Target, DUF1566 domain-containing protein: MQQIQLPPLVEGEIYVGVIGDKNGDFHHVILLPGDNDAATWQAQVEWAKSIGGDLPTRVEQAMLWANHRDQFQKRAYWSNTSDDDPDYAGWAWCQTFAYGDQTYDEQYSEFRARAVRRLSI

Starting minibinder: MKTYTYEGKEYTYEKIDQDDDSFLYAVRDSDGFVIGIIRLEFPKSEEEKAEEEAYKLVGEIVKILN

Computed backbone of the complex, before any changes:
Amino acid sequence: MQQIQLPPLVEGEIYVGVIGDKNGDFHHVILLPGDNDAATWQAQVEWAKSIGGDLPTRVEQAMLWANHRDQFQKRAYWSNTSDDDPDYAGWAWCQTFAYGDQTYDEQYSEFRARAVRRLSI
Amino acid sequence: MKTYTYEGKEYTYEKIDQDDDSFLYAVRDSDGFVIGIIRLEFPKSEEEKAEEEAYKLVGEIVKILN
């Protein structure tokens, strides 16, 4: 007898885990197949959408590092997170999968990307 | 590091990050795998409220995955 079901996965997808917030909103995170060659932040945002997903948030990247670092090259990967701070307009966050650290960089920099999809619970 | 037990299984959760207006908690299973992360938007001065909410949300994550 099955309990709570994980969402159905297509071949090549990897279940990552659950993100929760203060509002009691939860979503599953699923890593999509594909690892796009280095490009600007905006190009990677568009690429991720083109394959039915989105760039991961910084929190989702932290979870990917914790359990799934073997699914990434030891390179920097763009997140979907740009800052609201006007002093950093034109910057976005990325995570290196060599050491799992996150940093800010100008959106014209060229980093790799992988995409996730999210399913609300 | 604190523990949460559900149906005989043990989970742990711990604060892994905080800034002026938010706290992050990682939830791990007994093998140490991060099964979830909780982001709570509370002022730094309200850490006790964040801890109370974290406990509730850990329970929800554990139930979602069981």
């Amino acid at each position: 007898m099955q309990q709570i079901q994980l969402p159905p996965l297509v071949e090549g997808e990897i279940y990552v885990g659950v993100i929760g917030d203060k509002n009691g909103d939860f979503h599953h995170v699923i890593l999509l197949p594909g690892d796009n060659d280095a490009a600007t932040w905006q190009a990677q945002v568009e690429w991720a959408k083109s394959i039915g997903g989105d760039l991961p948030t910084r929190v989702e990247q932290a979870m990917l590092w914790a359990n799934h670092r073997d699914q990434f090259q030891k390179r920097a990967y763009w997140s979907n997170t740009s800052d609201d701070d006007p002093d950093y307009a034109g910057w976005a966050w990325c995570q290196t999968f060599a050491y799992g650290d996150q940093t800010y960089d100008e959106q014209y920099s060229e980093f790799r990307a992988r995409a996730v999809r999210r399913l609300s619970i | 590091m604190k523990t949460y037990t559900y149906e005989g299984k043990e989970y742990t959760y711990e604060k892994i990050d905080q800034d002026d207006d938010s706290f992050l908690y990682a939830v791990r299973d007994s093998d140490g795998f991060v099964i979830g992360i909780i982001r709570l938007e509370f002022p730094k001065s309200e850490e006790e409220k964040a801890e109370e909410e974290a406990y509730k949300l850990v329970g929800e994550i554990v139930k979602i995955l069981n």

All structures and outcomes here are computed rather than measured, with each edit judged at the predicted binding interface.

## Variant 1

G36->L + L57->Y changes a strand glycine that grazes target V18 and M63, and a helix leucine resting on target F26. Predicted affinity decreases sharply. The binder cannot be placed reliably. Both replacements are larger, so crowding is plausible, but neither can be singled out.

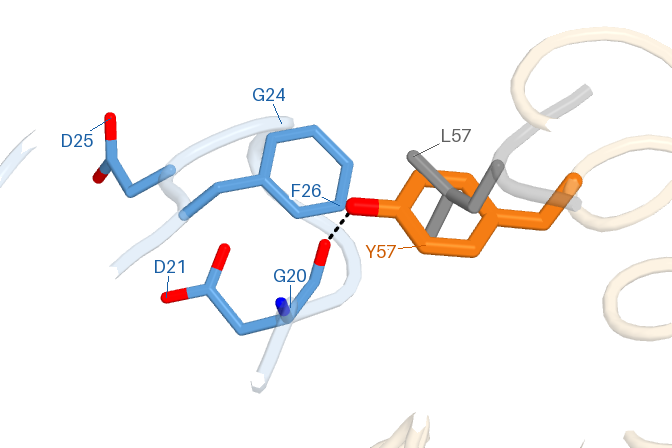
L57->Y near target D21, D25 and F26, with the old side chain gray, the new one orange and target residues blue. The close-ups each come from a single predicted structure, whose polar contacts are dashed; some don't hold up in repeat predictions, and the text doesn't count them.

## Variant 2

In L24->F + I38->L + E41->Y + N66->T, binder L24 starts against target V59 and E41 forms a salt bridge with target K22, while I38 and N66 only brush target G20 and Q3. The variant is predicted to bind far more weakly. No dependable binding geometry emerges to show whether the added aromatic rings are responsible.

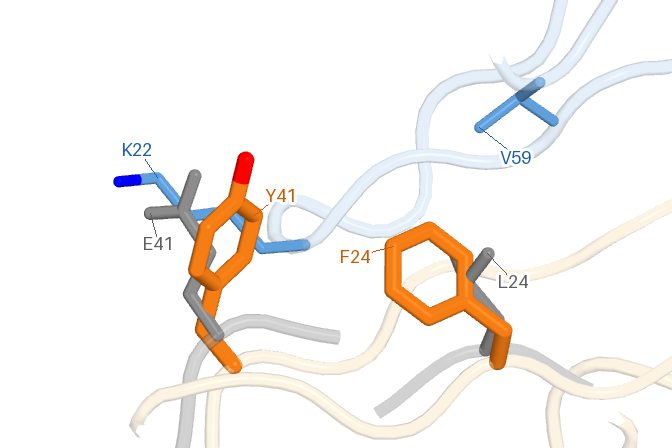
E41->Y + L24->F with target K22 and V59.

## Variant 3

L24->V + E60->D shortens side chains that touch target V59 and F26, respectively. Predicted affinity is lower. Binder D60 still reaches F26, but V24 has no stable contact, suggesting that valine is too short there. Binder V34 and L65 also lose target M63 and Y15.

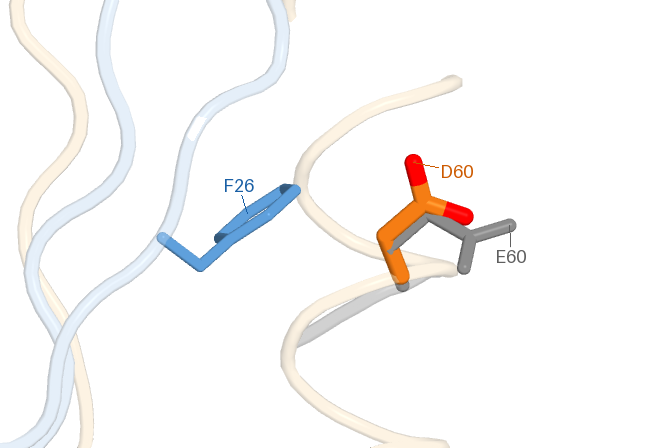
E60->D beside target F26.

## Variant 4

E7->R + I35->V alters a loop residue with no lasting target contact and a strand residue whose backbone pairs with target V18. The edits are predicted to weaken binding. Binder V35 keeps the pairing and R7 stays unengaged, while V34 and L65 again lose target M63 and Y15. Contacts at the edited positions do not explain the result.

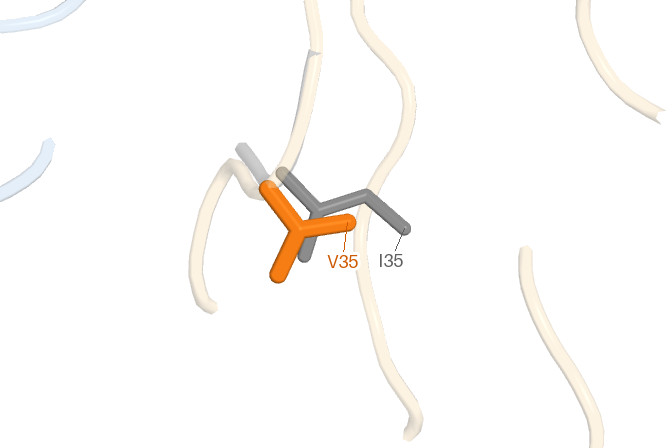
I35->V, with no target residue close enough to draw.

## Variant 5

V34->L + E41->I + L57->V + E60->R spans the interface: binder V34 lies against target M63 and A66, E41 pairs with target K22, and L57 and E60 meet target F26. The combination is predicted to be severely damaging. With no trustworthy model of the complex, the cause remains open.

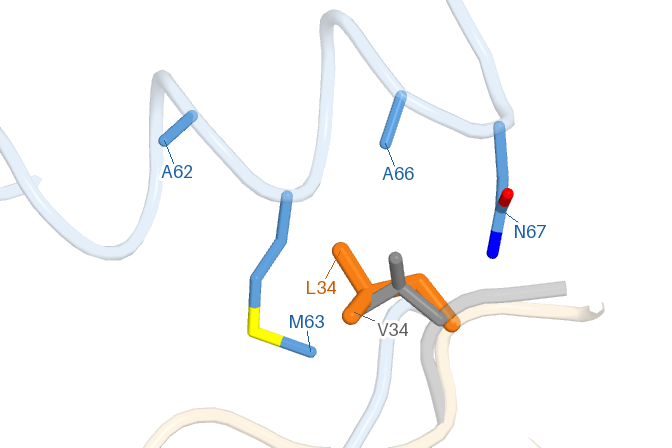
V34->L among target A62, M63, A66 and N67.

## Variant 6

V34->H + I38->T + R39->I + L65->W edits the loop contact with target M63 and A66, a strand residue skimming target G20, an arginine whose backbone bonds to target G20 and K22, and the helix contact with target Y15 and V18. Predicted affinity decreases.

Binder H34 and T38 preserve the old contacts, I39 adds packing against target I19 and V59, and W65 switches to target I4. Binder L40 and E41 release target K22, salt bridge included. The losses may outweigh the new hydrophobic packing.

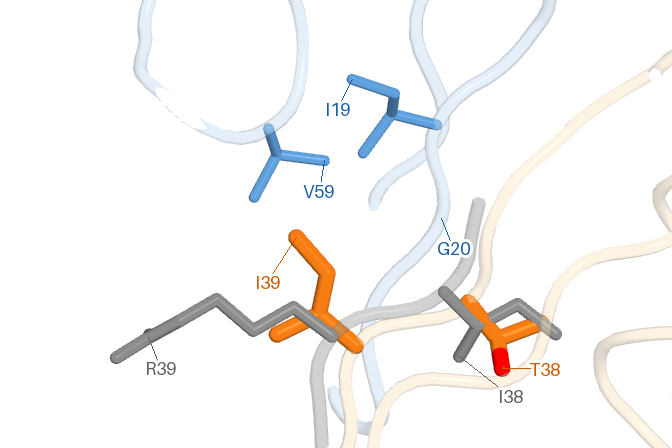
R39->I + I38->T with target I19, G20 and V59.

## Variant 7

I35->V + L40->A + E41->V + I64->L affects the backbone partner of target V18, the side chains against target K22, and a helix residue touching target F26 and I121. Predicted affinity is much lower. The binder's placement is uncertain, so reduced packing around K22 is only a possible explanation.

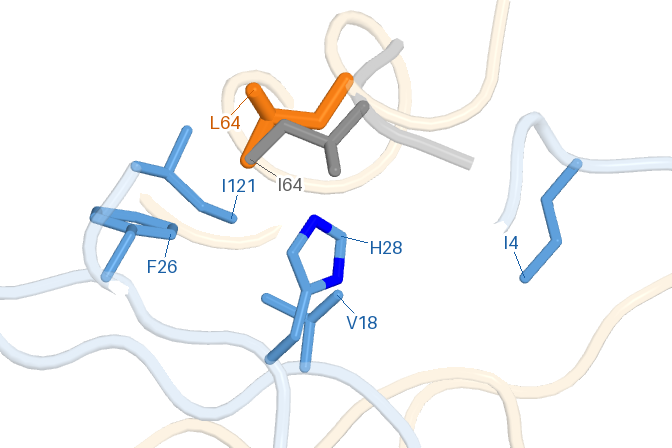
I64->L near target V18, F26, H28 and I121.

## Variant 8

F33->D + E41->V replaces the ring lying on target N67 and the glutamate paired with target K22. This is predicted to weaken binding greatly. No reliable complex results, and the effects of removing the ring and changing the charges cannot be separated.

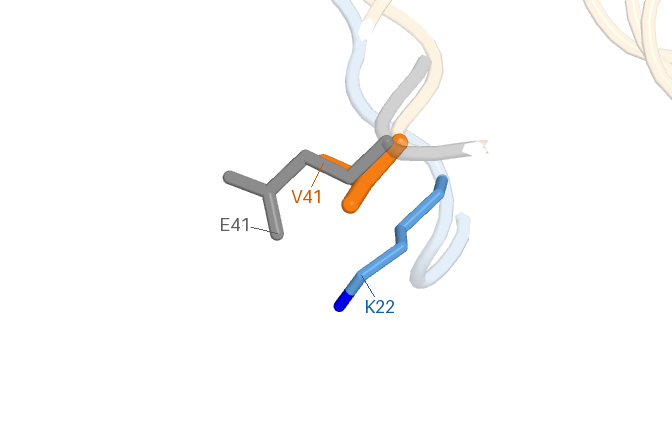
E41->V near target K22, with the variant laid onto the earlier design's pose.

## Variant 9

E7->T + V34->S changes a residue without a steady partner and the valine against target M63 and A66. Predicted affinity decreases steeply. The binder has no convincing placement. Small, polar serine may cover that hydrophobic patch poorly, although it is not tested alone.

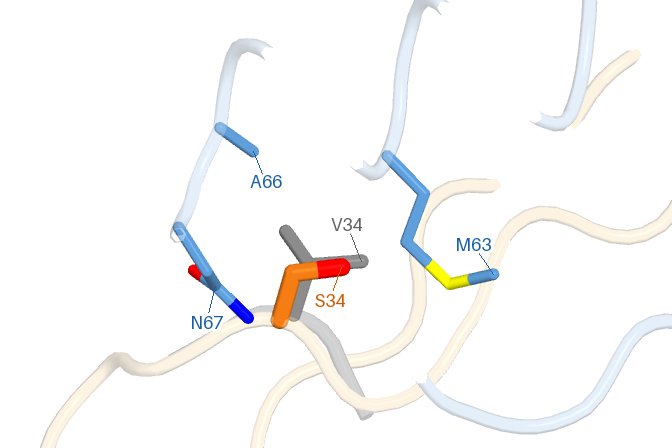
V34->S near target M63, A66 and N67, with the variant laid onto the earlier design's pose.

## Variant 10

In I37->L + E60->K, the isoleucine pairs its backbone with target V18 and G20 and rests on target V59 and M63, while the glutamate touches target F26. The variant is predicted to bind more weakly. Both positions keep their contacts and L37 adds target A62, but binder V34 loses M63 and E41 loses its salt bridge. Small adjustments across the interface may cost more than the added contact provides.

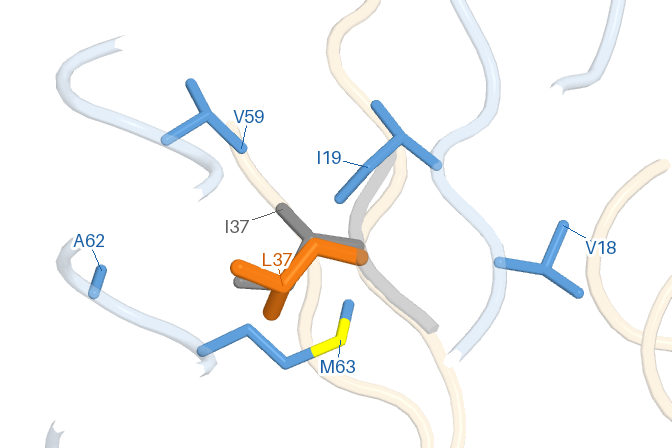
I37->L among target V59, A62 and M63.

## Variant 11

I37->Y + L65->N changes the same strand position and the leucine against target Y15 and V18. The pair is predicted to be tolerated, with affinity about unchanged, and the starting design remains the current lead.

Binder Y37 keeps the old contacts and adds target A62, whereas N65 disengages and I61 loses V18. Binder E41 trades its salt bridge for a backbone hydrogen bond to target K22, which binder F42 now touches. Gains and losses may cancel.

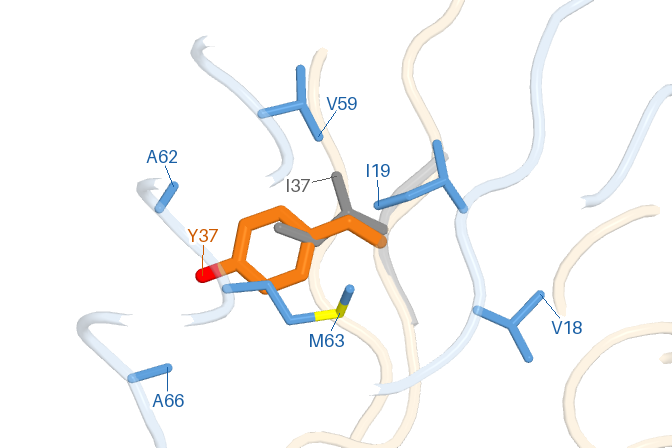
I37->Y among target V59, A62, M63 and A66.

## Variant 12

R39->I + E41->D replaces an arginine that engages target G20 and K22 only through its backbone, and shortens the acid paired with K22. Predicted affinity increases greatly, and both edits enter the current lead.

Binder I39 keeps the G20 bond and packs against target I19 and V59, while D41 retains the salt bridge. Binder D29 and S30 gain target Q2, and F42 gains K22. Isoleucine favors strands and probably suits these hydrophobic neighbors. It makes the same packing in variant 6, so the accompanying edits appear to matter.

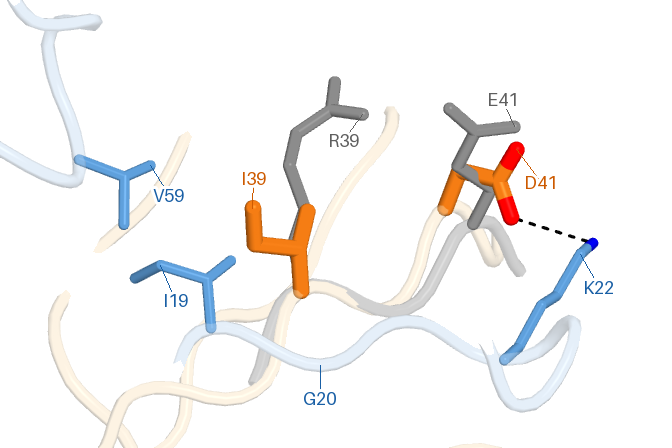
R39->I + E41->D with target I19, G20, K22 and V59.

## Variant 13

F33->T + V34->Y + E53->Y + E60->Y alters loop residues now touching target M1, M63 and A66, and helix residues that graze target K22 and rest on target F26. Predicted affinity is far lower than for the current lead. The tyrosines may be hard to accommodate, but there is no dependable geometry to confirm this.

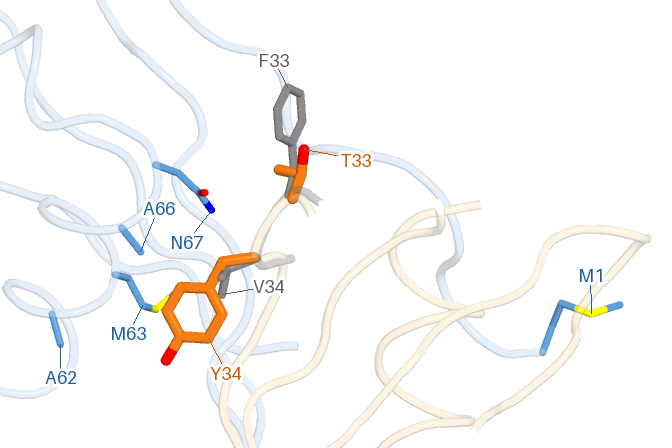
V34->Y + F33->T near target M1, M63, A66 and N67.

## Variant 14

V34->F + I37->F + I39->Y + L65->E puts rings at positions covering target I19, V59, M63 and A66, and an acid in place of the leucine against target I4, Y15 and V18. The edits are predicted to be damaging.

The binder shifts: F37 pairs with target V16 and V18, and Y39 with target V18 and G20. Binder E65 has no stable partner, and L24 loses V59. The combined bulk may push the strand into a less favorable register.

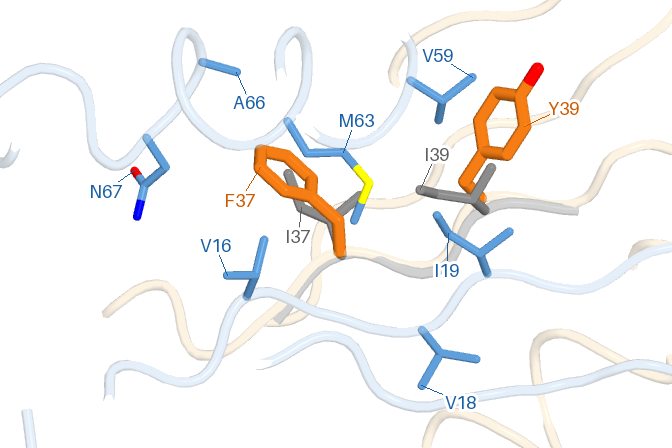
I37->F + I39->Y near target V16, V18, V59 and M63, with the old binder laid onto the new pose.

## Variant 15

In I16->V + I39->N + L40->I + E53->Y, binder I16 starts without a steady contact, I39 covers target I19 and V59, and L40 rests on target K22, which E53 only brushes. Predicted affinity decreases. Binder Y53 gains K22 as I40 largely withdraws, N39 loses I19, and the target Q2 contacts disappear. A polar amide probably suits the I19 and V59 surface less well than isoleucine.

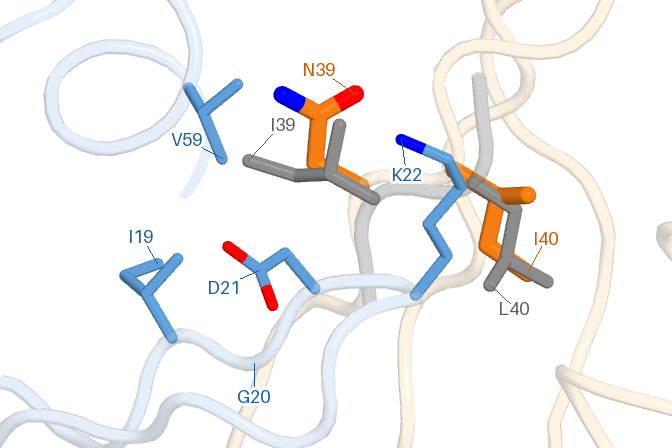
I39->N + L40->I with target I19, K22 and V59.

## Variant 16

L24->F + D41->M enlarges the residue against target V59 and replaces the acid paired with target K22. The variant is predicted to bind much more weakly. Both new side chains touch the same partners, but the salt bridge and target Q2 contacts are gone. Those losses or the bulk of binder F24 could contribute.

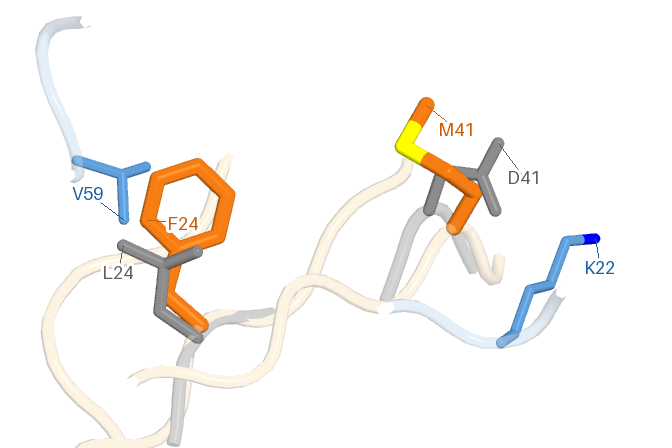
D41->M + L24->F with target K22 and V59.

## Variant 17

I35->V + D41->P + F42->I + E60->T edits the backbone partner of target V18, the acid and ring against target K22, and a contact with target F26. Predicted affinity is higher, and all four edits join the current lead.

Binder V35 and T60 keep their contacts, P41 touches K22 without a salt bridge, and L40 and I42 disengage. Binder I39 exchanges target I19 for D21 and K22. Proline may steady the loop after the strand, but no edit is isolated.

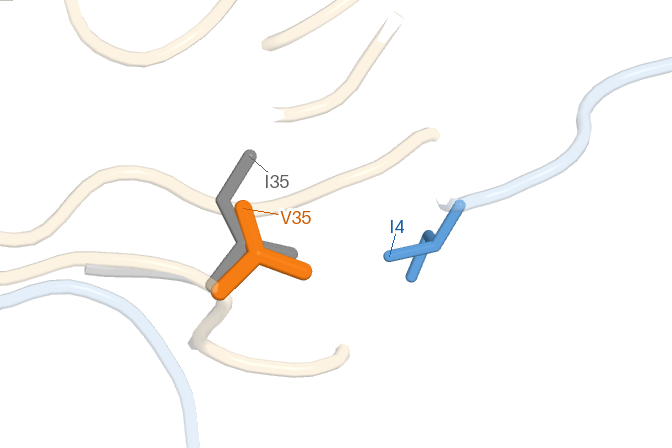
I35->V near target I4.

## Variant 18

K9->Y + Y11->P + L57->I + L65->Y changes two strand residues with only a glancing contact between them, to target Q3, and the helix leucines on target F26 and V18. The set is predicted to weaken binding substantially.

Binder I57 adds target D21 and K22, and Y65 hydrogen-bonds to target Y15, though I39 loses D21 and K22 and I64 loses F26. These exchanges hardly explain so large a change. Binder P11 lacks a backbone hydrogen-bond donor and may disrupt the binder's own sheet.

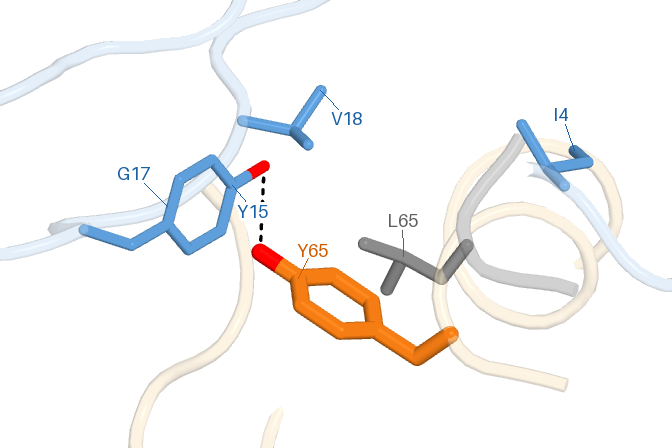
L65->Y near target I4, Y15, G17 and V18.

## Variant 19

K9->H + I39->V replaces the lysine skimming target Q3 and trims the isoleucine against target D21, K22 and V59. Predicted affinity decreases markedly. Binder H9 makes no lasting contact, and V39 keeps V59 and its backbone bond to target G20 but loses D21 and K22. Valine's shorter reach is the likely cause, though H9 may contribute.

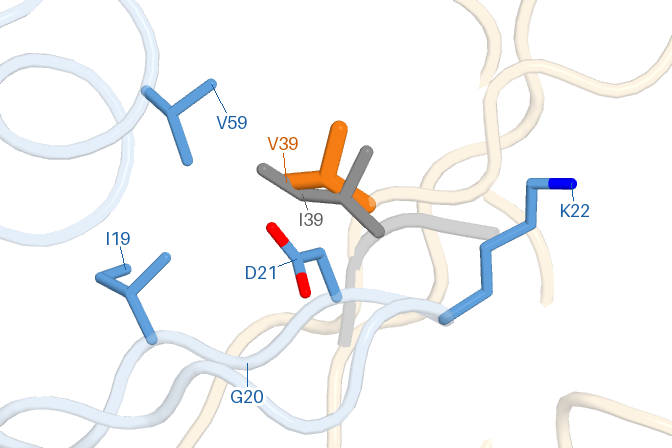
I39->V with target I19, G20, D21, K22 and V59.

## The resulting design

The best design is variant 17, which carries I35->V + R39->I + E41->P + F42->I + E60->T relative to the start. It is predicted to bind far more tightly than the starting design, with a confidently modelled interface.

Final sequence: MKTYTYEGKEYTYEKIDQDDDSFLYAVRDSDGFVVGIIILPIPKSEEEKAEEEAYKLVGTIVKILN

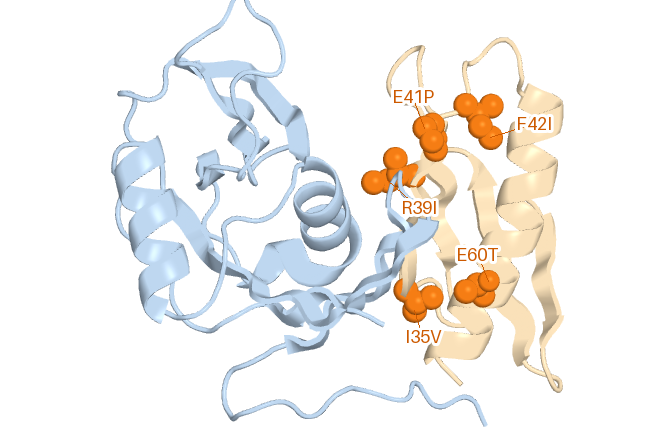
The final complex, with the target pale blue, the binder pale orange and side chains that differ from the start as orange spheres.

## What this target wants

The predictions favor a binder strand whose backbone, at positions 35, 37 and 39, pairs with target V18 and G20. Isoleucine is the best-supported choice at 39, where it reaches target V59 and the adjoining strand. Binder 37 suits a hydrophobic side chain against target V59 and M63: isoleucine is retained, and tyrosine is tolerated in one combination. On either side, the predictions favor keeping binder F33 and V34 against target N67 and A66, and the aliphatic helix face of L57, I61, I64 and L65 over target V18, F26 and I121.

A salt bridge to target K22 appears optional, since both aspartate and proline at binder 41 occur in variants with higher predicted affinity. Variants with valine, isoleucine, methionine or tyrosine there all fare poorly. The predictions also discourage resizing binder L24, serine at 34, valine or asparagine at 39, several aromatic rings together along the pairing strand, and proline within a strand. Every variant combines edits, so these single-position preferences remain inferences.